# Designing a nanobody against an AMP-dependent synthetase/ligase domain-containing protein

The target is an AMP-dependent synthetase/ligase domain-containing protein from an unclassified Clostridium, and the sequence used here may be a single domain of it.

Target sequence: MLDDFMRRVTYGELKQRIIDVGRHLSVRQLVVIEMGNNIESVVFYLGCLFKGTVAILVHENLSEFELSEYIEKFQPEYLFLLI

The binding site combines helix surfaces with an exposed strand and its flanking loops. Our binder is a nanobody of 126 residues.

Starting design: QVQLQESGGGLVQAGGSLRLSCAASERTGSIPVMGWFRQGPGKEREFAAAILWKLGVPYYADSVKGRFTISRDNDKNTVYLQMNSLKPDDTAVYYCAAQEGSRFIYIFSAEGVDYWGQGTQVTVSS

In silico complex, binder last:
């Protein structure tokens, strides 16, 4: 019972964060995501899946030259980049 | 916090050129993207061009591709928009736009813009 209540609150918060990411996305729009060891990149990816947006996942160790080549080639409408 | 100052607008005949400048009051290293939106008479504000600051990768609206060139100068915290082969339909107020340091970058959407300039009028006579 208490675990269920705590789980529901956590689920509701996570769901809202995913919905919030999706508000700026459209079906079939292209997104490039720099994936790292952070919950924010995962939440953003889940927002893309929820909305039906096309996501290209790149490793955080990708060089700036390689990243710029991906961005030049695909011209994504949205970017999630590591600071 | 960041203030954007546009310059370079004016009156020009069709087929002519203008160069817009936008200087940021602070280092642009914390600003992942800067660019330009424009608003023509009786129209909504629309995306024109943007540049990813760190990577130097430009983006253009289809309506301006091949005619406009965006560039940046890191030392001056300034972006430029070189506008060639101007048409009467390019008549608009051009607004410099910047997004504050965020992991999420909205290339084509005014919703992602955190800082706007005051606007500079570009008028292209036929």
């Amino acid at each position: 019972m208490l675990d269920d209540f705590m789980r529901r609150v956590t689920y509701g918060e996570l769901k809202q964060r995913i919905i919030d990411v999706g508000r700026h996305l459209s079906v079939r729009q292209l997104v490039v995501i720099e994936m790292g060891n952070n919950i924010e990149s995962v939440v953003f990816y889940l927002g893309c899946l929820f909305k039906g947006t096309v996501a290209i996942l790149v490793h955080e160790n990708l060089s700036e030259f390689e990243l710029s080549e991906y961005i030049e080639k695909f011209q994504p409408e949205y970017l999630f980049l590591l600071i | 916090q960041v203030q954007l100052q546009e310059s370079g607008g004016g009156l020009v005949q069709a087929g002519g050129s203008l160069r817009l400048s936008c200087a940021a009051s602070e280092r642009t290293g914390s600003i992942p993207v800067m660019g330009w939106f424009r608003q023509g008479p009786g129209k909504e504000r629309e995306f024109a061009a943007a540049i990813l600051w760190k990577l130097g990768v430009p983006y253009y609206a289809d309506s301006v591709k091949g005619r406009f060139t965006i560039s940046r100068d890191n030392d001056k915290n300034t972006v430029y928009l070189q506008m060639n082969s101007l048409k009467p339909d390019d008549t608009a107020v051009y607004y410099c736009a910047a997004q504050e340091g965020s992991r999420f970058i909205y290339i084509f959407s005014a919703e992602g813009v955190d800082y706007w300039g005051q606007g500079t009028q570009v008028t292209v006579s036929s």

None of these binders has been made or tested, so all structures and binding outcomes are computed predictions. Numbering is sequential along each chain and follows no antibody scheme.

Two binder loops form the starting interface. CDR2, including positions 52 to 59, lies against the target helix carrying Glu64, Leu67, Ser68, Ile71 and Glu72. CDR3, including positions 101 to 108, pairs its backbone with that of target Glu77, Leu79 and Leu81. Each round applies one or more mutations to the best design so far and is judged against it.

## Round 1: F108K

F108K makes predicted binding much stronger. Binder Phe108 rests against target Glu77, whereas the new lysine only grazes it. A positive, water-loving side chain plausibly suits this acidic neighbourhood better than an aromatic ring, although so faint a contact does not explain the size of the gain. We carry F108K forward.

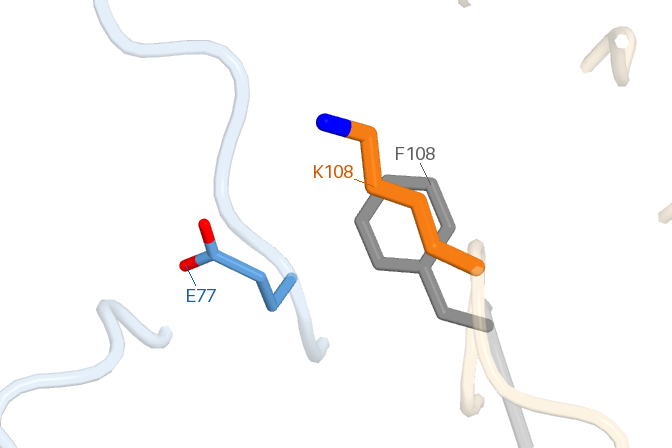
F108K beside target Glu77, with the old side chain in gray, the new one in orange and the target residue in blue. Dashes in these pictures mark polar contacts in a single prediction; the text goes by what most predictions agree on, which may be fewer bonds.

## Round 2: F104Y

Following F104Y, the target is predicted to be bound less well than by the best design so far. Binder Phe104 sits among target His24, Leu25, Phe44 and Tyr78. Tyrosine keeps Phe44 but shifts toward target Val21 and Phe80, hydrogen bonding to the backbone of Glu40.

Elsewhere, binder Lys108 gains a salt bridge to target Glu77, and binder Tyr106 loses its hydrogen bond to target His24. The new polar bonds apparently do not repay the disturbed fit, and Phe104 stays.

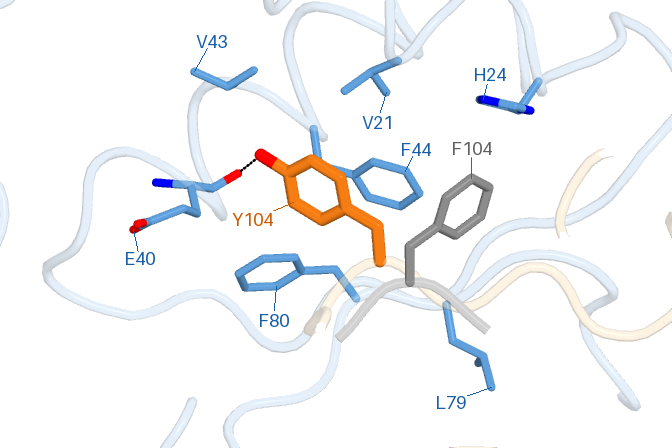
F104Y among target Val21, His24, Glu40, Phe44 and Phe80.

## Round 3: Y59W+F104Y

If Y59W+F104Y is applied, binding is expected to fall sharply. Binder Trp59 keeps the tyrosine's contacts with target Ile71 and Pro76, including the hydrogen bond to the Pro76 backbone, but trades Gln75 for Leu79. Binder Tyr104 lies against target Phe44 and Phe80, having again left His24, Leu25 and Tyr78. F104Y probably contributes to the loss, but we have not seen Y59W alone. Neither is kept.

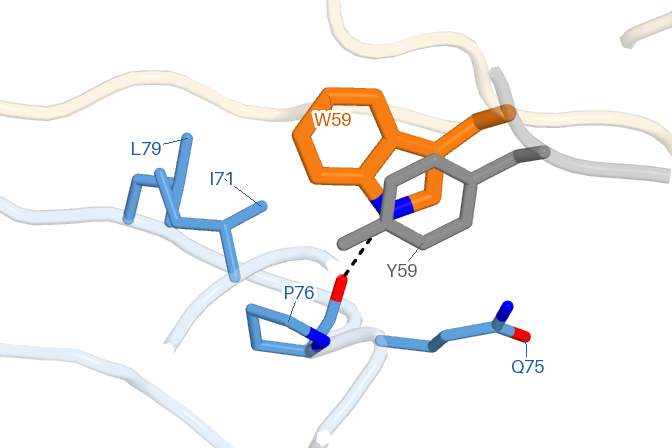
Y59W with target Ile71, Gln75, Pro76 and Leu79.

## Round 4: K108H

Consider K108H, which worsens predicted binding. Histidine, like lysine, hardly reaches target Glu77, so the contacts offer no explanation. Histidine is mostly uncharged at neutral pH and may give up a longer-range attraction to the glutamate. The binder retains Lys108.

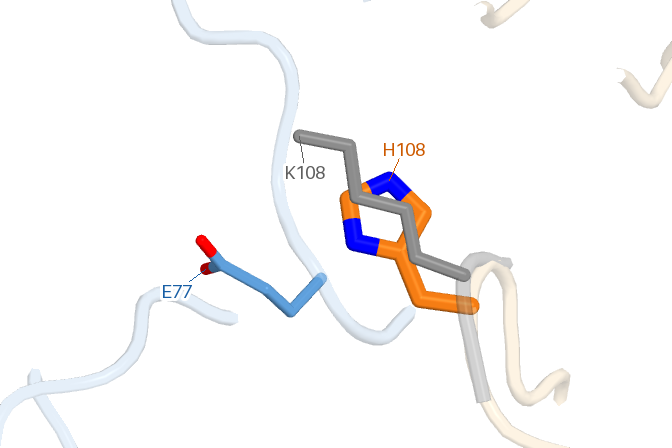
K108H beside target Glu77.

## Round 5: I105P+I107T

Were the binder to take on I105P+I107T, the predicted result would be a large loss of binding. Binder Ile105 and Ile107 make backbone hydrogen bonds with target Leu79 and Glu77, respectively. The mutant cannot be placed reliably on the target, so its contacts are unknown. Proline lacks a backbone NH and fits strands poorly, which makes broken pairing a reasonable guess, though the two effects cannot be separated. Both isoleucines stay.

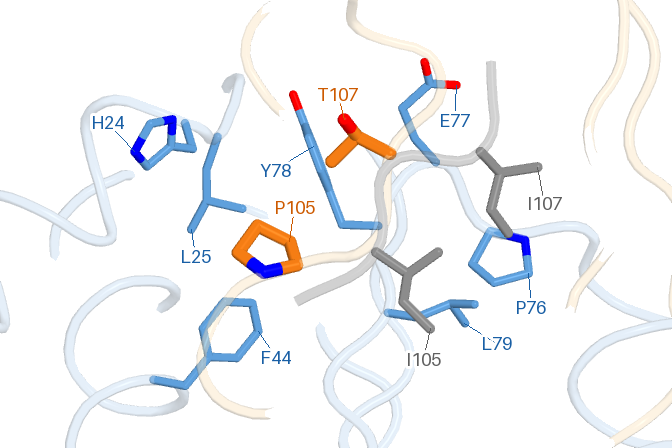
I105P+I107T with target residues including Glu77, Tyr78 and Leu79.

## Round 6: P58T

Introducing P58T increases the binder's predicted affinity. The backbone of binder Pro58 hydrogen bonds to target Gln75, while Thr58 makes only glancing contact in this model. The contacts do not account for the gain, but removing the rigid proline ring may let CDR2 settle more comfortably. P58T joins F108K in the best design so far.

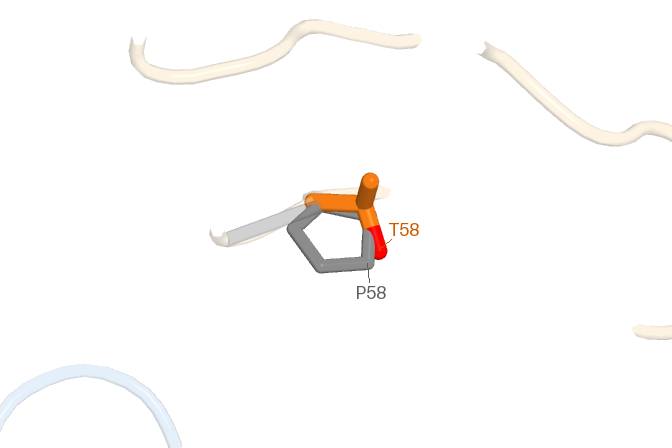
P58T, with no target residue near enough to be drawn.

## Round 7: G101R+Y106R

G101R+Y106R makes computed binding stronger. Binder Gly101 has no steady partner, whereas Arg101 reaches target Ile83. Binder Arg106 still leans on target Tyr78 but gives up the tyrosine's packing and hydrogen bond with His24. Binder Ile105 and Ile107 also stop packing against target Leu81 and Glu77, respectively.

The new contact may help, as may extra positive charge near a site with several glutamates. Neither mutation can take the credit alone, and we carry both forward.

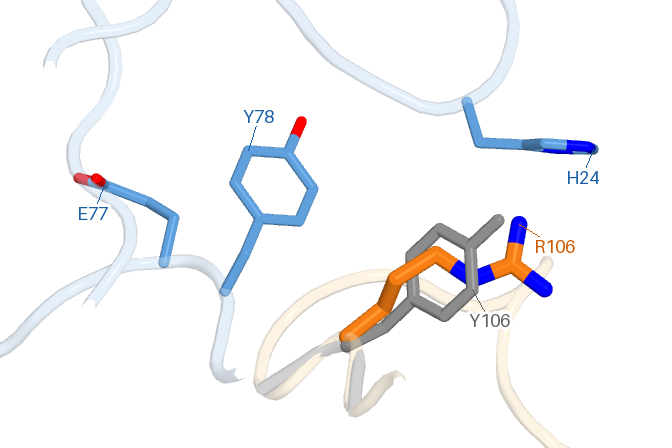
Y106R with target His24, Glu77 and Tyr78.

## Round 8: F104I

Following F104I, the target is expected to be bound far less well. In the best design so far, binder Phe104 touches target His24, Leu25, Phe44, Tyr78 and now Phe80. Isoleucine loses Leu25 and Tyr78, and a salt bridge gained between binder Arg103 and target Glu40 does not rescue the design. Hydrophobicity alone seems insufficient where a flat ring spans the pocket. We keep Phe104.

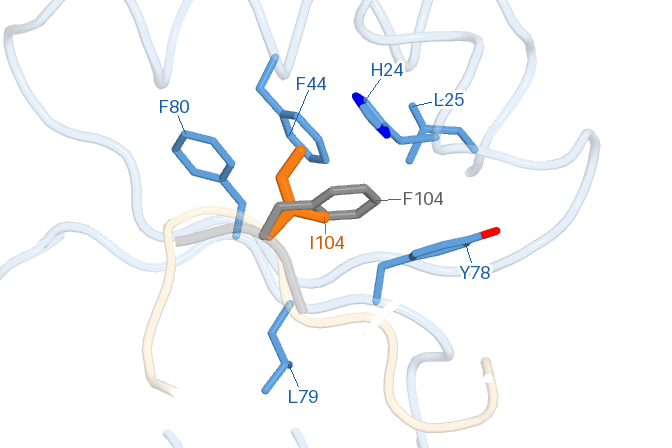
F104I among target His24, Leu25, Phe44, Tyr78 and Phe80.

## Round 9: Y59F

If Y59F is applied, predicted binding stays about level. Without the hydroxyl, binder residue 59 loses its hydrogen bond and packing with target Pro76 but still rests on Ile71 and Gln75. Binder Ile107 and Lys108 gain contact with target Glu77. The hydrogen bond therefore seems dispensable, or at least easily offset. With no gain to collect, we retain Tyr59.

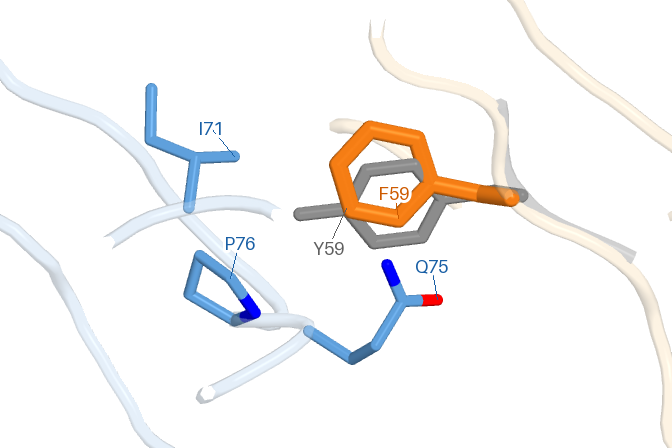
Y59F with target Ile71, Gln75 and Pro76.

## Round 10: R103V

Consider R103V, which is predicted to weaken binding. Binder Arg103 lies along target Phe80, Leu81 and Leu82, and it hydrogen bonds to Asn38 and the Leu81 backbone. Valine preserves the backbone-to-backbone pairing with Leu81 but loses the side-chain hydrogen bonds and the reach to Leu82. Arginine's length and polar tip probably both matter, and it stays.

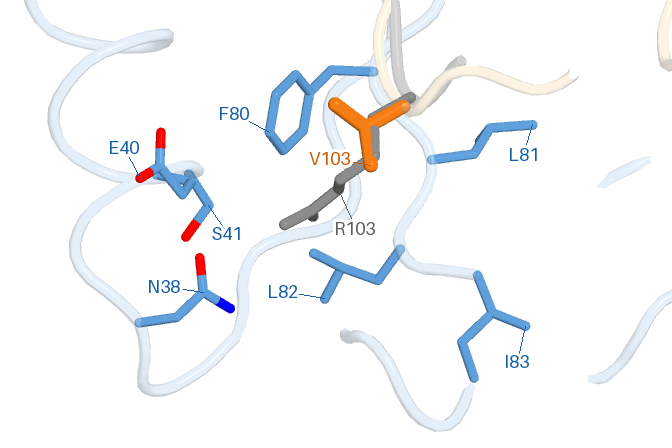
R103V near target Asn38, Phe80, Leu81 and Leu82.

## Round 11: L52E

Were the binder to take on L52E, we would expect a large loss of binding. Binder Leu52 covers target Ile71 and Leu79, whereas glutamate finds no lasting contact. Binder Tyr59 also loses its hold on target Pro76. A likely reason is the cost of stripping water from a carboxylate to place it against a hydrophobic patch. Leu52 is kept.

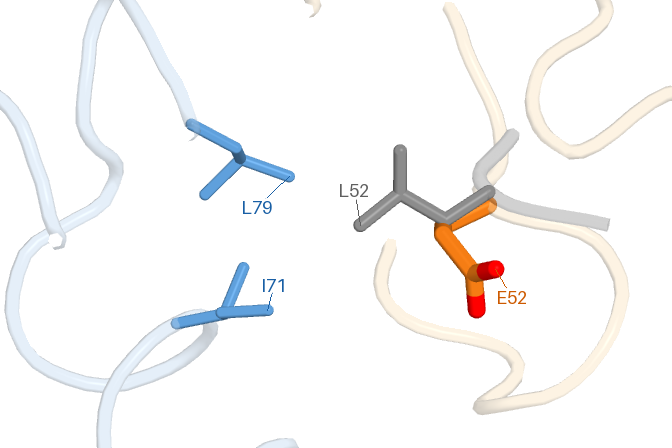
L52E with target Ile71 and Leu79.

## Round 12: R103Y+F104Y

Introducing R103Y+F104Y greatly decreases predicted affinity. Binder Tyr103 keeps the backbone pairing with target Leu81 but lacks arginine's other hydrogen bonds. Binder Tyr104 this time stays among target His24, Leu25, Phe44 and Tyr78, hydrogen bonding to the His24 backbone while losing Phe80. A pocket that looks well occupied is thus no guarantee of a favorable prediction. Both mutations may contribute, and both are dropped.

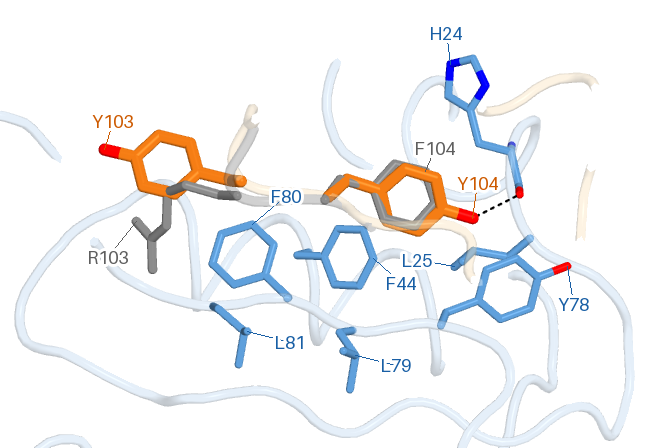
R103Y+F104Y with target His24, Leu25, Phe44, Tyr78, Phe80 and Leu81.

## Round 13: K54R+R103F

K54R+R103F makes modelled binding weaker. Binder Arg54 reproduces the lysine's packing and salt bridge with target Glu64. Binder Phe103 contacts target Glu40, Phe80, Leu82 and Ile83 and still pairs with Leu81, but its ring cannot make arginine's hydrogen bonds. That points to position 103 as the likelier cause, although neither mutation is isolated. We adopt neither.

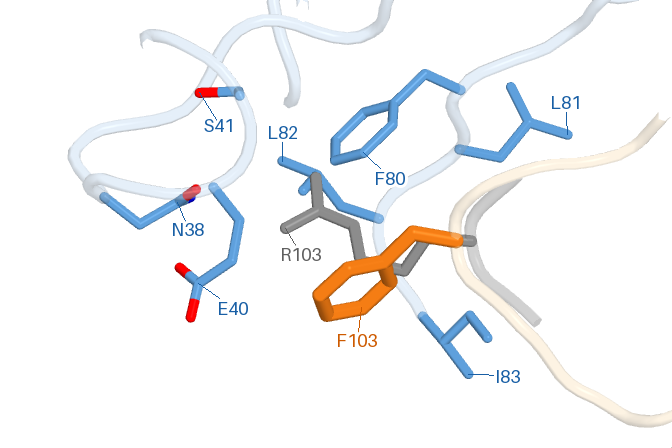
R103F near target Asn38, Glu40, Phe80, Leu82 and Ile83.

## Round 14: L55K

Following L55K, the target is predicted to be held less tightly. Binder Leu55 sits on target Glu64, Leu67 and Ser68, whereas lysine merely brushes Ser68. The neighbouring salt bridge from binder Lys54 to target Glu64 also disappears. Despite the nearby acid, this position seems to need packing more than positive charge, so Leu55 stays.

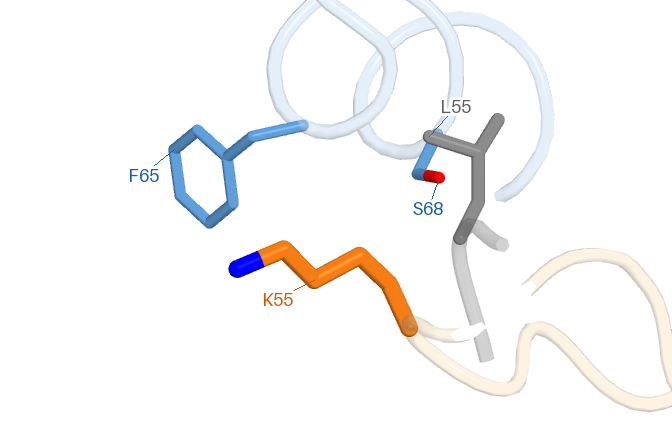
L55K near target Phe65 and Ser68, with the old binder overlaid on the new pose.

## Round 15: F104Y

If F104Y is applied to the current best design, predicted binding drops steeply. Of the target pocket around binder Phe104, tyrosine keeps contact only with Phe44. Its placement differs from one model to the next, suggesting that the added hydroxyl has no comfortable home here. Phe104 remains.

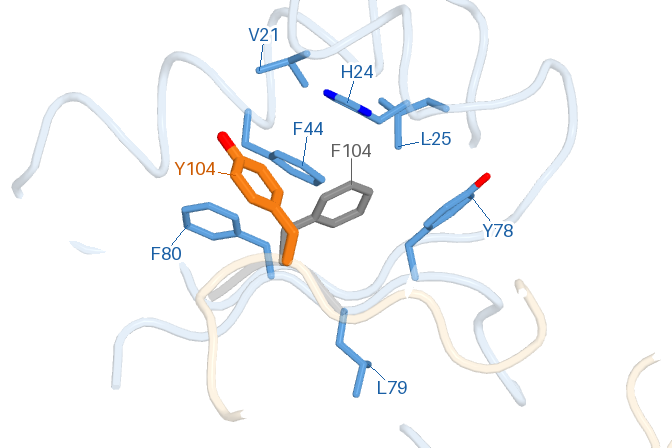
F104Y among target His24, Leu25, Phe44, Tyr78 and Phe80.

## Round 16: V57W

Consider V57W, which is expected to worsen binding greatly. Binder Val57 fits against target Ser68, Ile71 and Glu72, while tryptophan holds only Ile71. Binder Leu52 loses target Leu79, binder Leu55 loses target Leu67, and the salt bridge to target Glu64 breaks. The bulky ring probably pushes CDR2 out of position. We keep Val57.

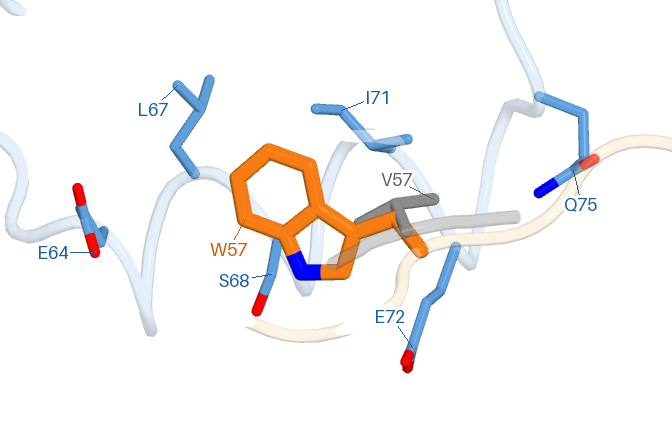
V57W with target Glu64, Leu67, Ser68, Ile71 and Glu72.

## Round 17: V57I+I105T

Were the binder to take on V57I+I105T, predicted binding would hardly change. Binder Ile57 keeps valine's partners, although nearby CDR2 contacts with target Leu67, Ile71 and Gln75 are lost. Binder Thr105 no longer packs against target Leu79 but preserves the backbone hydrogen bond to it. Unless opposing effects cancel, position 57 tolerates slight growth and position 105 depends mainly on its backbone. The pair is not carried forward.

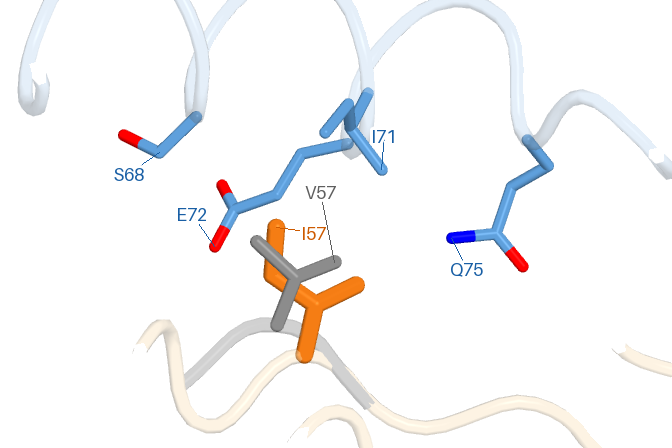
V57I with target Ser68, Ile71, Glu72 and Gln75.

## Round 18: L55W

Introducing L55W leaves computed affinity about the same. Binder Trp55 retains target Leu67 and Ser68, reaches Ile71 and hydrogen bonds to Glu64. Meanwhile, binder Leu52 loses target Ile71 and Leu79, and binder Val57 loses target Ser68. The larger ring appears to gain roughly what its neighbours surrender, and Leu55 stays.

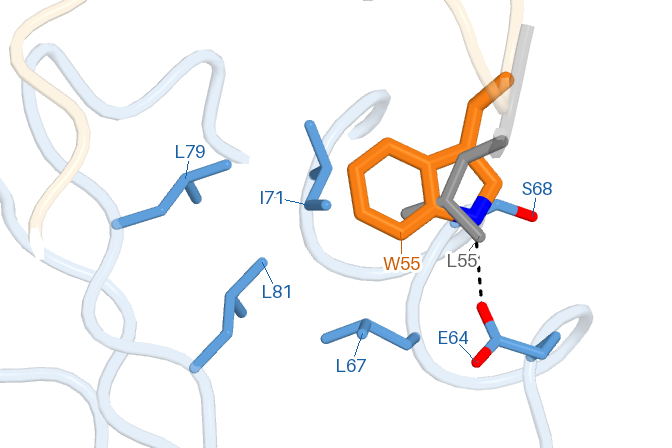
L55W with target Glu64, Leu67, Ser68 and Ile71.

## Round 19: S102G

S102G makes no appreciable difference to predicted binding. Serine and glycine both scarcely meet target Ile83, though binder Ile105 regains contact with target Leu81. The serine side chain seems to contribute little, and the mutation is not adopted.

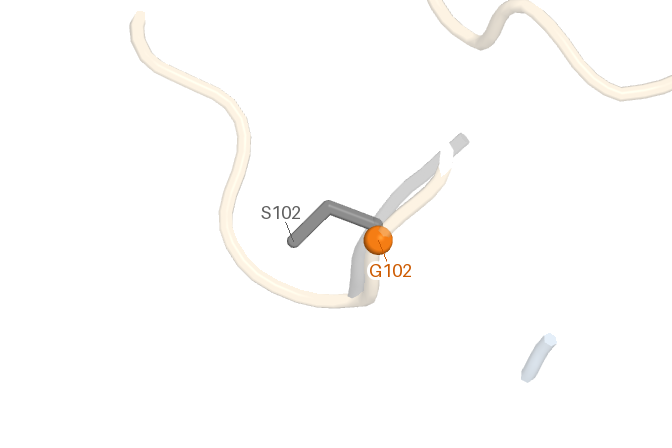
S102G, with no target residue close enough to appear.

## The final design

The best design overall is F108K+P58T+G101R+Y106R, reached in round 7. It is predicted to bind far better than the starting nanobody, and its interface is modelled with confidence.

Final sequence: QVQLQESGGGLVQAGGSLRLSCAASERTGSIPVMGWFRQGPGKEREFAAAILWKLGVTYYADSVKGRFTISRDNDKNTVYLQMNSLKPDDTAVYYCAAQERSRFIRIKSAEGVDYWGQGTQVTVSS

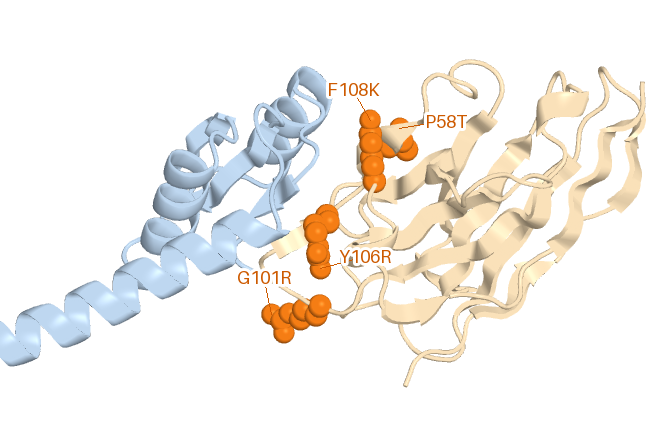
The final complex, with the target in pale blue, the binder in pale orange and the side chains changed from the start as orange spheres.

## What this target wants from a binder

The predictions favor a CDR3 whose residues 103, 105 and 107 pair with the backbone of target Leu81, Leu79 and Glu77. Binder Phe104 anchors this segment among target His24, Leu25, Phe44, Tyr78 and Phe80, and every variant with tyrosine or isoleucine there fares worse. At binder position 103, arginine is preferred, probably for its reach and hydrogen bonds. Threonine appears tolerable at 105, while I105P+I107T is a combination to avoid.

In CDR2, the predictions favor hydrophobic side chains sized to the surface around target Ile71: leucine at binder position 52, leucine or tryptophan at 55, valine or perhaps isoleucine at 57, and tyrosine or phenylalanine at 59. Binder Lys54 adds a salt bridge to target Glu64. Glutamate at 52, lysine at 55 and tryptophan at 57 are all disfavored.

The predicted gains come from the edges of the interface: lysine at binder position 108, threonine at 58, and arginines introduced together at 101 and 106. Overall, the models favor preserving the hydrophobic centre and backbone pairing while placing polar or positive side chains around them.